# Reshaping a nanobody against a C-X-C motif chemokine

The exposed edge of a β-strand poses a double chemical problem. Its backbone needs hydrogen-bond partners in register, while the side chains beside it need neighbors of suitable size and polarity. At this site on a C-X-C motif chemokine from a placental mammal, the strand lies next to a helix, and greasy isoleucines and valines mingle with positively charged lysines. The binding effects and structures described here all come from computation, and none is an experimental finding.

The target sequence: MATESSQTFLLLAILVLGLFADPSESQELRCQCIQTQSDFISPKFIAKVLIIPEGAHCNRKEIIVTLKDEKLICLDPEAEWVMDIIKKIV

The starting nanobody: EVQLVESGGGLVQAGGSLRLFCAASGFTSSNDIHSWLRQAPGKRREWVALINSDGSTDYADSVKDRFTISRDNAKNTVSLQMNSLKPEDTAIYFCARFEIEREDDPIEISIYWGQGTQVTVSS

A model of the two together, with the target as the first chain:
């Protein structure tokens, strides 16, 4: 986020006004997952599970799996098979 | 370097018993959960039993009171005693180890699998 022109100054002013309205609605989300999937992944392909709780910069729980081939996949925390796996581990 | 090896599978008649073993080697963490899962042909892998590092256990309803999971931390082995076996218990049985690398912010869990051992229960 940089200020480089008159257009940038206008955008900065709009951001400041947004802070007065509702800071939680005007904040940029810093979640690691852009998209999630609900499709089942056989646990035998999963090498690592990372569970990131909701916090100040991401208002949703994130579940990220690392597959054996090192591919990263974001899982839908609300998918039934995902909740079942997490409940048995955590 | 790390390894889980299952053994003890085989053919047994209905009503019989079988004991599976899982030998763990190369692991350095003691903060772990061991589990047995099984997969019948054409079905998803399903959870069977788990045992925490403190010895506490839990079981799937379908095997409760027939199967017993136990561990020997000194020998790094986990076993599954299977009694009153039924044809529907026929499956490949897998040992799994869940290592809790970080317990909060974020929670990080590593999962390791064995190769599986076949259990066949004939009627």
């Amino acid at each position: 986020m940089a200020t480089e022109s008159s257009q940038t100054f206008l955008l900065l002013a709009i951001l400041v006004l947004g802070l007065f309205a509702d800071p939680s609605e005007s904040q940029e989300l810093r979640c690691q997952c852009i998209q999630t999937q609900s499709d089942f992944i056989s646990p035998k392909f999963i090498a690592k599970v990372l569970i990131i709780p909701e916090g100040a910069h991401c208002n949703r729980k994130e579940i990220i799996v690392t597959l054996k081939d090192e591919k990263l996949i974001c899982l839908d925390p609300e998918a039934e098979w995902v909740m079942d796996i997490i409940k048995k581990i955590v | 370097e790390v390894q889980l090896v299952e053994s003890g599978g085989g053919l047994v008649q209905a009503g019989g018993s079988l004991r599976l073993f899982c030998a763990a080697s190369g692991f350095t963490s003691s903060n772990d959960i061991h589990s047995w899962l099984r997969q019948a042909p054409g079905k998803r892998r399903e959870w069977v039993a788990l045992i925490n590092s403190d010895g506490s256990t839990d079981y799937a309803d379908s095997v409760k009171d027939r199967f017993t999971i136990s561990r020997d931390n000194a020998k790094n082995t986990v076993s599954l005693q299977m009694n009153s076996l039924k044809p529907e218990d026929t499956a490949i049985y897998f040992c799994a180890r869940f290592e809790i690398e970080r317990e909060d912010d974020p929670i990080e869990i590593s999962i390791y699998w064995g190769q599986g051992t076949q259990v066949t229960v004939s009627s």

Residues are numbered sequentially along each chain, not by an antibody scheme. At the start, the binder's CDR3 loop pairs with the target strand at Ala47, Val49 and Ile51, while framework residues rest against target Phe40, Pro43, Lys44 and Lys88. Each round makes its swaps in the template, meaning the best design so far.

## The CDR3 strand and the helix beside it

Round 1 combines P106S and S110K in CDR3. Pro106 rests on target Leu50 and Ile52, while Ser110 grazes target Ala47 and Lys48. How does the variant fare against the template?

It is predicted to fare about equally, and the template stands. Ser106 keeps only the Ile52 contact, Lys110 lies against target Lys48, and binder Glu108 loses contact with target Leu50. Gains and losses may offset each other, but the swaps cannot be judged separately.

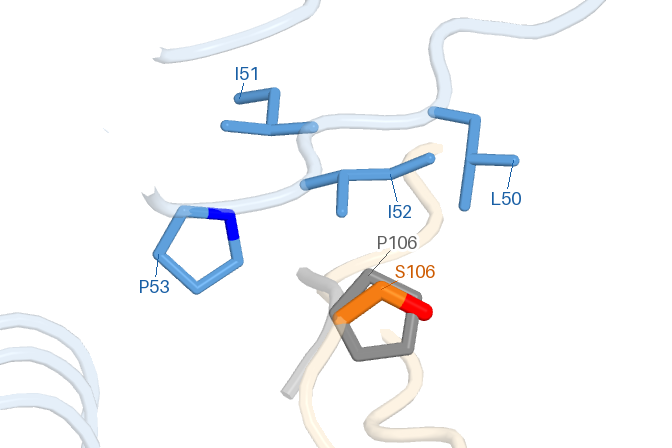
P106S near target Leu50, Ile51, Ile52 and Pro53 (blue), with the old side chain gray, the new one orange and the old binder laid onto the new pose. Here and below, any dashes link polar atoms that lie close in one sampled model; the text counts only contacts that most of the models share.

Round 2 makes L50I in CDR2, where the binder's own Leu50 just brushes target Lys88. Is the nanobody a worse binder afterward?

No, its modelled binding is about the same, and the swap is dropped. Ile50 settles against Lys88, but exchanging one aliphatic isomer for another apparently adds little.

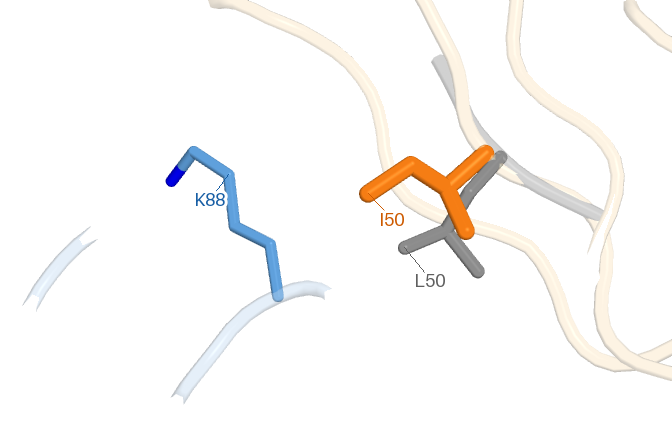
L50I beside target Lys88.

Round 3 tries I107T. In CDR3, Ile107 both hydrogen-bonds to target Ile51, backbone to backbone, and leans against it. Does the swap make a better binder?

No, the prediction is a worse one, so Ile107 stays. The variant cannot be placed reliably on the target, leaving its contacts unknown. Threonine keeps isoleucine's β-branching but is smaller and carries a hydroxyl, which probably suits this greasy spot poorly.

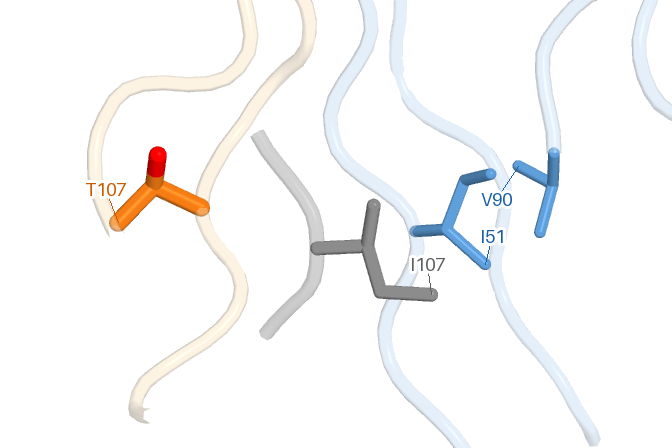
I107T laid onto the earlier design's pose, near target Ile51 and Val90.

Round 4 makes I109V. Further along CDR3, Ile109 pairs with the backbone of target Val49 and reaches Ile89 in the target helix. How would you describe the impact on binding?

Negligible, by the prediction, and the template is unchanged. Val109 preserves both interactions, so the missing carbon seems dispensable. Elsewhere, binder Arg45 is no longer near the like charge of target Lys44, while binder Ile111 loses contact with target Ile46.

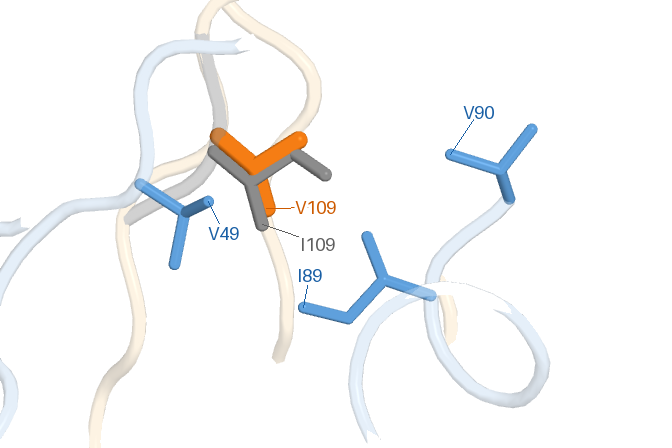
I109V with target Val49, Ile89 and Val90.

Round 5 makes P106I, replacing the CDR3 proline that sits on target Leu50 and Ile52. What is the binding verdict?

Favorable: predicted binding is far stronger, and this variant becomes the template. Ile106 touches the same residues, and binder Arg45 moves clear of target Lys44, although that also happens in round 4 without benefit. The contacts alone do not explain so large a gain. Plausibly, isoleucine covers the hydrophobic patch more fully and adopts strand geometry more readily than either proline or serine.

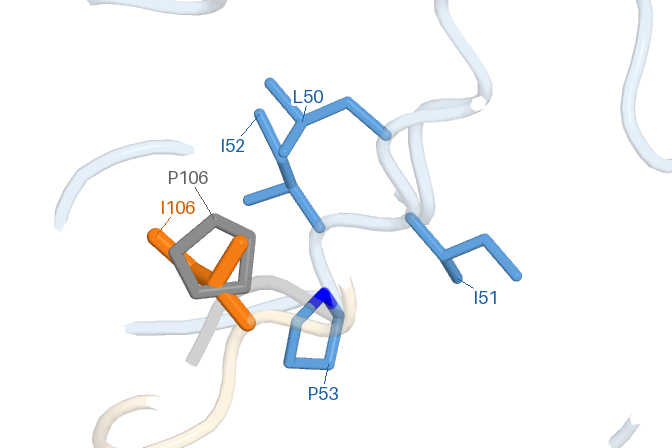
P106I with target Leu50, Ile51, Ile52 and Pro53.

Round 6 tries I109L, at the residue that pairs with target Val49 and touches target Ile89. How does this variant compare with the template?

It is expected to fare worse and is discarded. Leu109 keeps the backbone bond and contacts both Val49 and Ile89, but binder Arg45 is again close to target Lys44. That repulsion may contribute, as may the loss of β-branching, a strand-friendly feature that isoleucine and valine share.

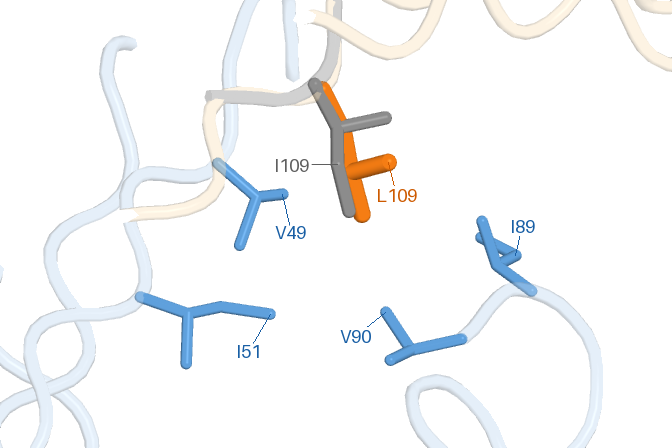
I109L among target Val49, Ile51, Ile89 and Val90.

## The flanks of the CDR3 strand

Round 7 makes D105N, neutralizing an aspartate that lies against Pro53 in a target loop. Does the nanobody bind worse than the template?

No, it is predicted to bind about the same, and Asp105 remains. Asn105 makes the same contact, suggesting that the charge matters little beside an uncharged proline.

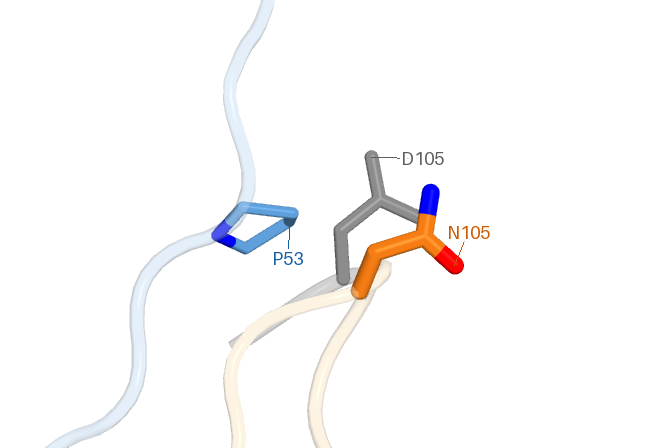
D105N beside target Pro53.

Round 8 makes F98Y at the start of CDR3, where the Phe98 ring presses on target Ile89. Does that make a better binder?

No, computed binding is essentially no different, so the template stands. Tyr98 also rests on Ile89. The ring probably does the work, with the hydroxyl merely tolerated.

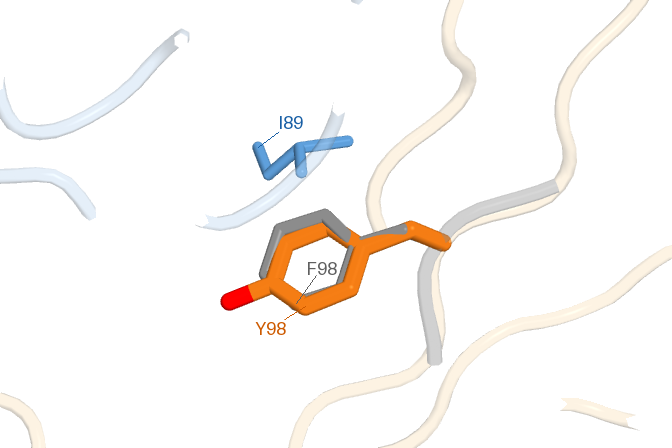
F98Y beside target Ile89.

Round 9 tries D105G, removing the side chain that meets target Pro53. What is the impact on binding?

Most likely negligible, according to the model, and the swap is not kept. Gly105 only skims target Ile51 and Pro53, while binder Ile109 gains packing against target Val49. Together with round 7, this suggests that the side chain at 105 contributes little.

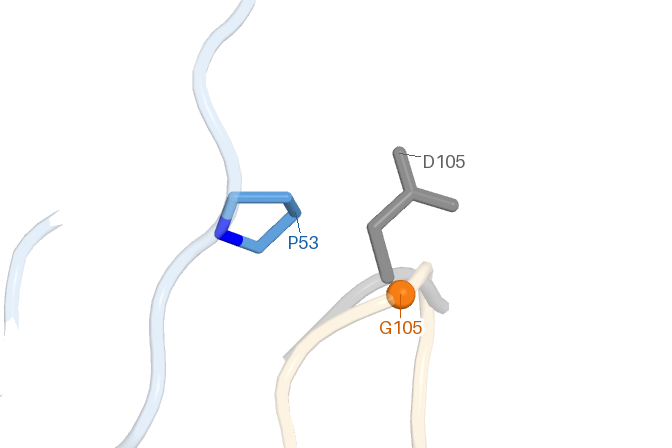
D105G near target Pro53.

## The three CDRs around the strand and helix tip

Round 10 makes I33K in CDR1. In the current template, Ile33 makes only glancing contact with target Ile89. What is the verdict?

Favorable: modelled binding is stronger, and Lys33 enters the template. It hydrogen-bonds to the backbone of target Val90, and binder Ile109 gains packing against target Val49. The end of a helix exposes carbonyl oxygens, so a long, positive hydrogen-bond donor probably suits this spot better than a short hydrocarbon.

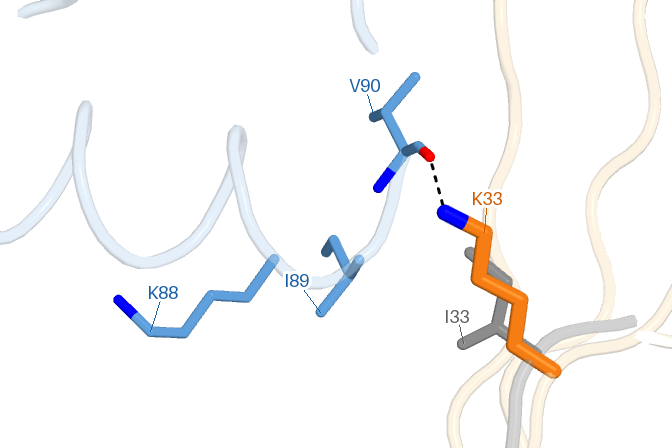
I33K near target Lys88, Ile89 and Val90.

Round 11 makes S110N, at the CDR3 serine that lightly brushes target Ala47 and Lys48. How does the variant fare?

About equally, in the prediction, so Ser110 stays. Asn110 engages those residues just as faintly, which may be why a slightly larger polar group changes nothing.

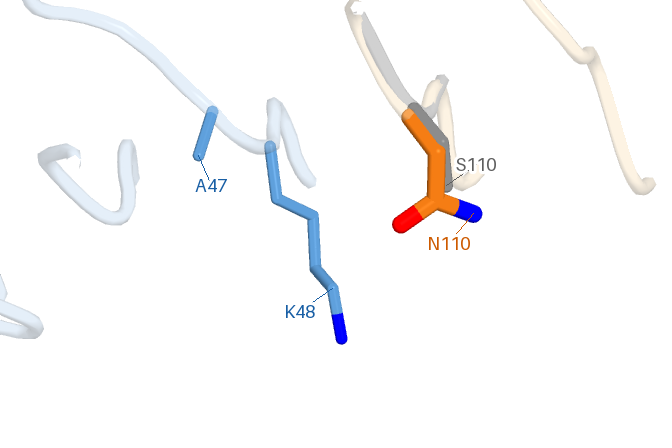
S110N beside target Ala47 and Lys48.

Round 12 tries N52T in CDR2, where Asn52 has no lasting contact with the target. Is the result a worse binder?

No, it is expected to bind about the same, and the template is retained. Thr52 finds no steady partner either, consistent with a position outside the interface.

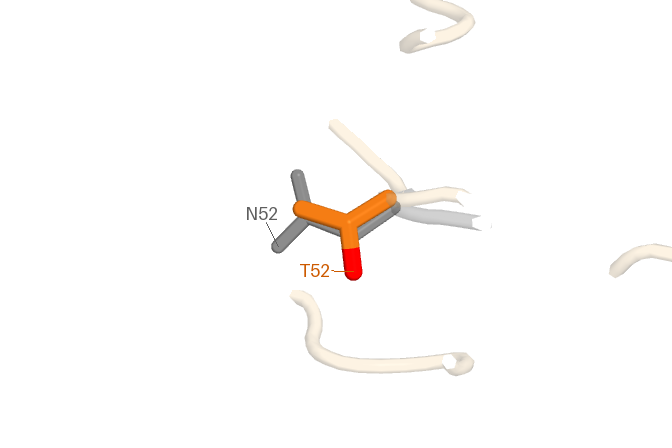
N52T, with no target residue close enough to be drawn.

Round 13 combines I107F and I111S in CDR3. Ile107 pairs with and leans on target Ile51, while Ile111 pairs with the backbone of target Ala47. Do these swaps make a better binder?

No, the model predicts a far worse one, and both are rejected. No trustworthy pose emerges. A bulky ring at 107 might crowd the interface, and serine at 111 might loosen the strand, but neither swap can be blamed on its own.

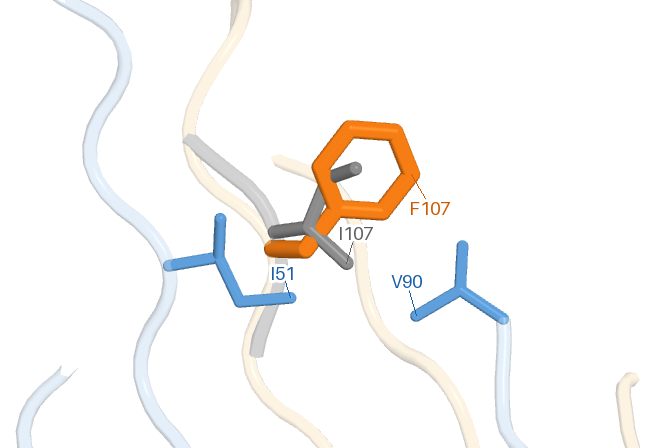
I107F near target Ile51 and Val90.

Round 14 repeats I109V, now in a template carrying Ile106 and Lys33. Here Ile109 pairs with target Val49 and nestles among target Val49, Ile51, Ile89 and Val90. How would you describe the impact?

Positive, by the prediction, and Val109 joins the template. It keeps the backbone bond but packs only against Ile89, while binder Lys33 gains a hydrogen bond to the backbone of target Lys88. The smaller side chain may let the helix tip settle against Lys33. That would fit the neutral result in round 4, where the lysine is absent.

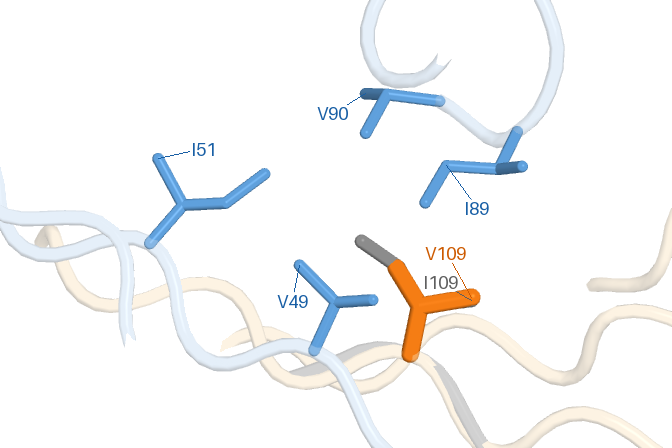
I109V among target Val49, Ile51, Ile89 and Val90.

Round 15 combines D54G and D58E in CDR2. Neither aspartate holds a steady contact with the target. What is the binding verdict?

Favorable: computed binding is stronger, and both swaps pass into the template. Gly54 still has no stable partner, and Glu58 only just reaches target Lys88, so the contacts explain little. A longer acid near that lysine could help, as could glycine's freedom in a loop turn, but the credit cannot be assigned.

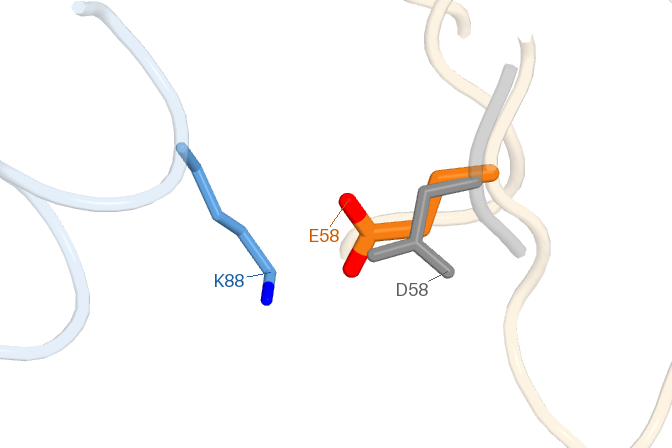
D58E near target Lys88.

Round 16 makes I107V. Ile107 now touches target Val90 as well as its backbone partner, target Ile51. How does the variant compare with the template?

It is predicted to fare about equally, and Ile107 is retained. Val107 gives up Val90 but keeps both the bond and the packing with Ile51. Since valine is shaped much like threonine, round 3 probably reflects polarity more than size, although the templates differ.

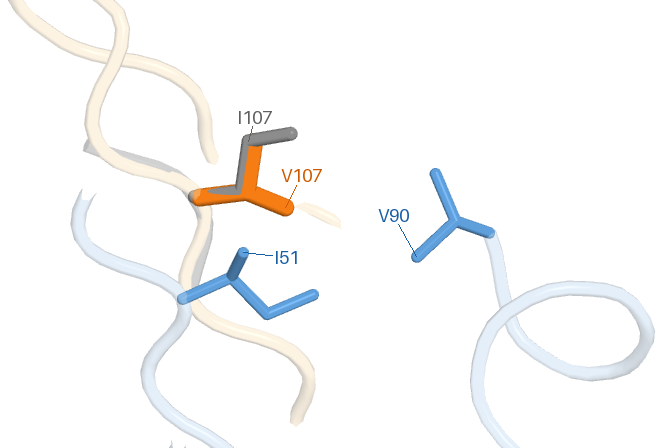
I107V with target Ile51 and Val90.

Round 17 tries K33N, at the CDR1 lysine that hydrogen-bonds to the backbone of target Lys88. Is the nanobody a worse binder afterward?

Yes, it binds worse in the model, so Lys33 stays. Asn33 merely grazes target Ile89 and Val90, and new packing of binder Ile111 on target Ala47 does not compensate. Asparagine can donate hydrogen bonds, but it probably lacks the reach or charge needed here.

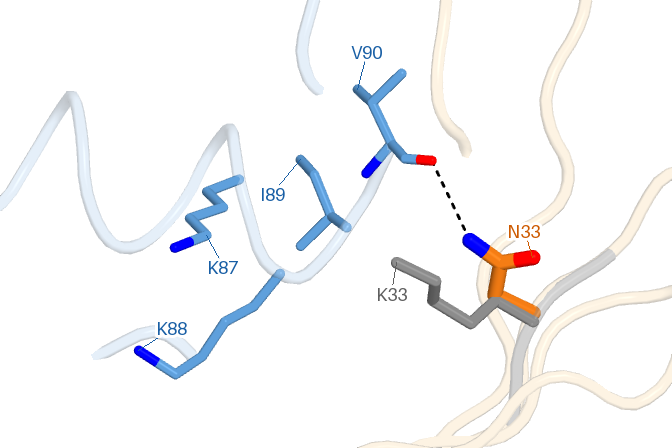
K33N near target Lys87, Lys88, Ile89 and Val90.

Round 18 makes S110E, placing an acid where Ser110 skims target Ala47 and Lys48. Does it make a better binder?

No, predicted binding is about the same, and the template stands. Glu110 does lie against Lys48, but that lysine already has a salt-bridge partner in binder Glu108. Position 110 may simply be too exposed to solvent for its charge to matter.

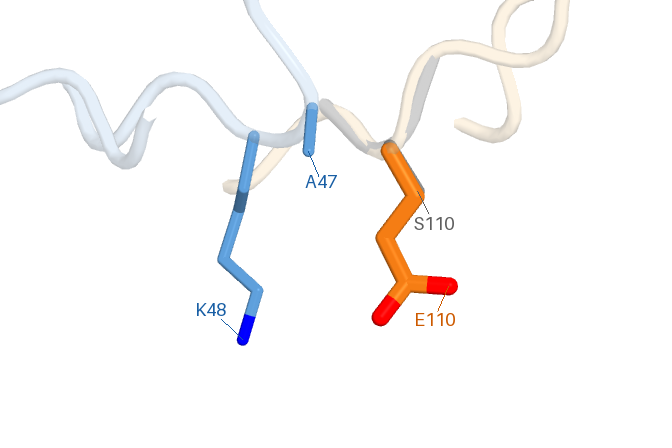
S110E beside target Ala47 and Lys48.

Round 19 combines L50K in CDR2 with I100M in CDR3. Binder Leu50 now rests on target Lys88, and binder Ile100 on target Val90. What is the impact on binding?

Negative, the model predicts, and neither swap is kept. Lys50 hardly meets target Lys87 and Lys88, and Met100 only brushes Val90. Binder Lys33 also loses its bond to Lys88, and binder Ile107 its contact with Val90. Repulsion between lysines or a poorer fit of methionine could unsettle the helix tip, but this round cannot tell which.

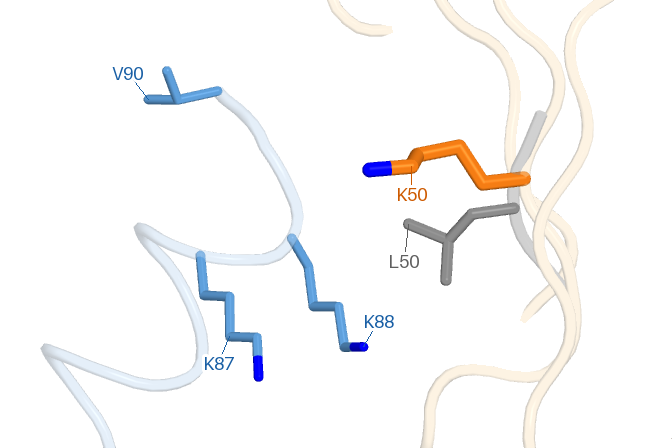
L50K near target Lys87, Lys88 and Val90.

## The whole interface

The best design overall is the template from round 15, which carries I33K, D54G, D58E, P106I and I109V. It is predicted to bind far better than the starting nanobody, and its interface is modelled with confidence.

Its sequence: EVQLVESGGGLVQAGGSLRLFCAASGFTSSNDKHSWLRQAPGKRREWVALINSGGSTEYADSVKDRFTISRDNAKNTVSLQMNSLKPEDTAIYFCARFEIEREDDIIEVSIYWGQGTQVTVSS

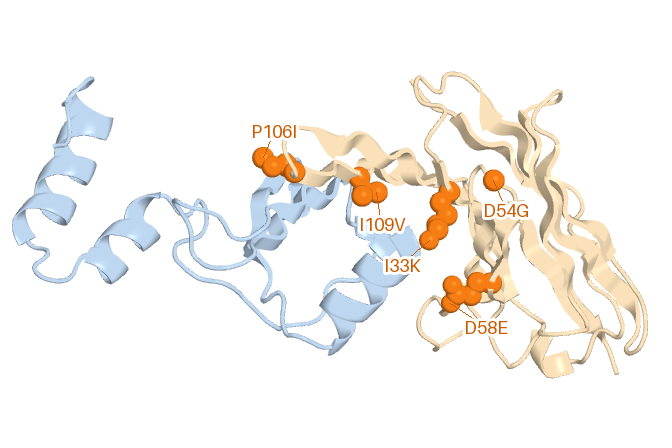
The final complex, with the target pale blue, the binder pale orange and the side chains that differ from the start as orange spheres.

The predictions favor a CDR3 that extends the target's sheet, with binder positions 107, 109 and 111 pairing with target Ile51, Val49 and Ala47. Hydrophobic, β-branched side chains suit this stretch. Isoleucine at 106, over target Leu50 and Ile52, gives the largest predicted gain. Position 107 accepts isoleucine or valine, 109 prefers valine in the later template, and 111 remains isoleucine. Binder Glu108 supplies a salt bridge to target Lys48, while positions 52, 105 and 110 appear indifferent to the swaps tried.

At the helix tip, the predictions favor lysine at binder position 33 to reach the target backbone, and an aromatic ring at 98 against target Ile89. Binder Leu50 and Ile100 cover target Lys88 and Val90, and binder Gly54 and Glu58 are supported only as a pair. Framework Arg44, Arg45, Trp47 and Trp113 complete the modelled interface, though no round tests them.

The predictions argue against threonine at 107, leucine at 109 and asparagine in place of Lys33, and against the combinations I107F with I111S and L50K with I100M. What they favor is a compact, greasy strand along the target's edge, with a long hydrogen-bond donor at the end of its helix.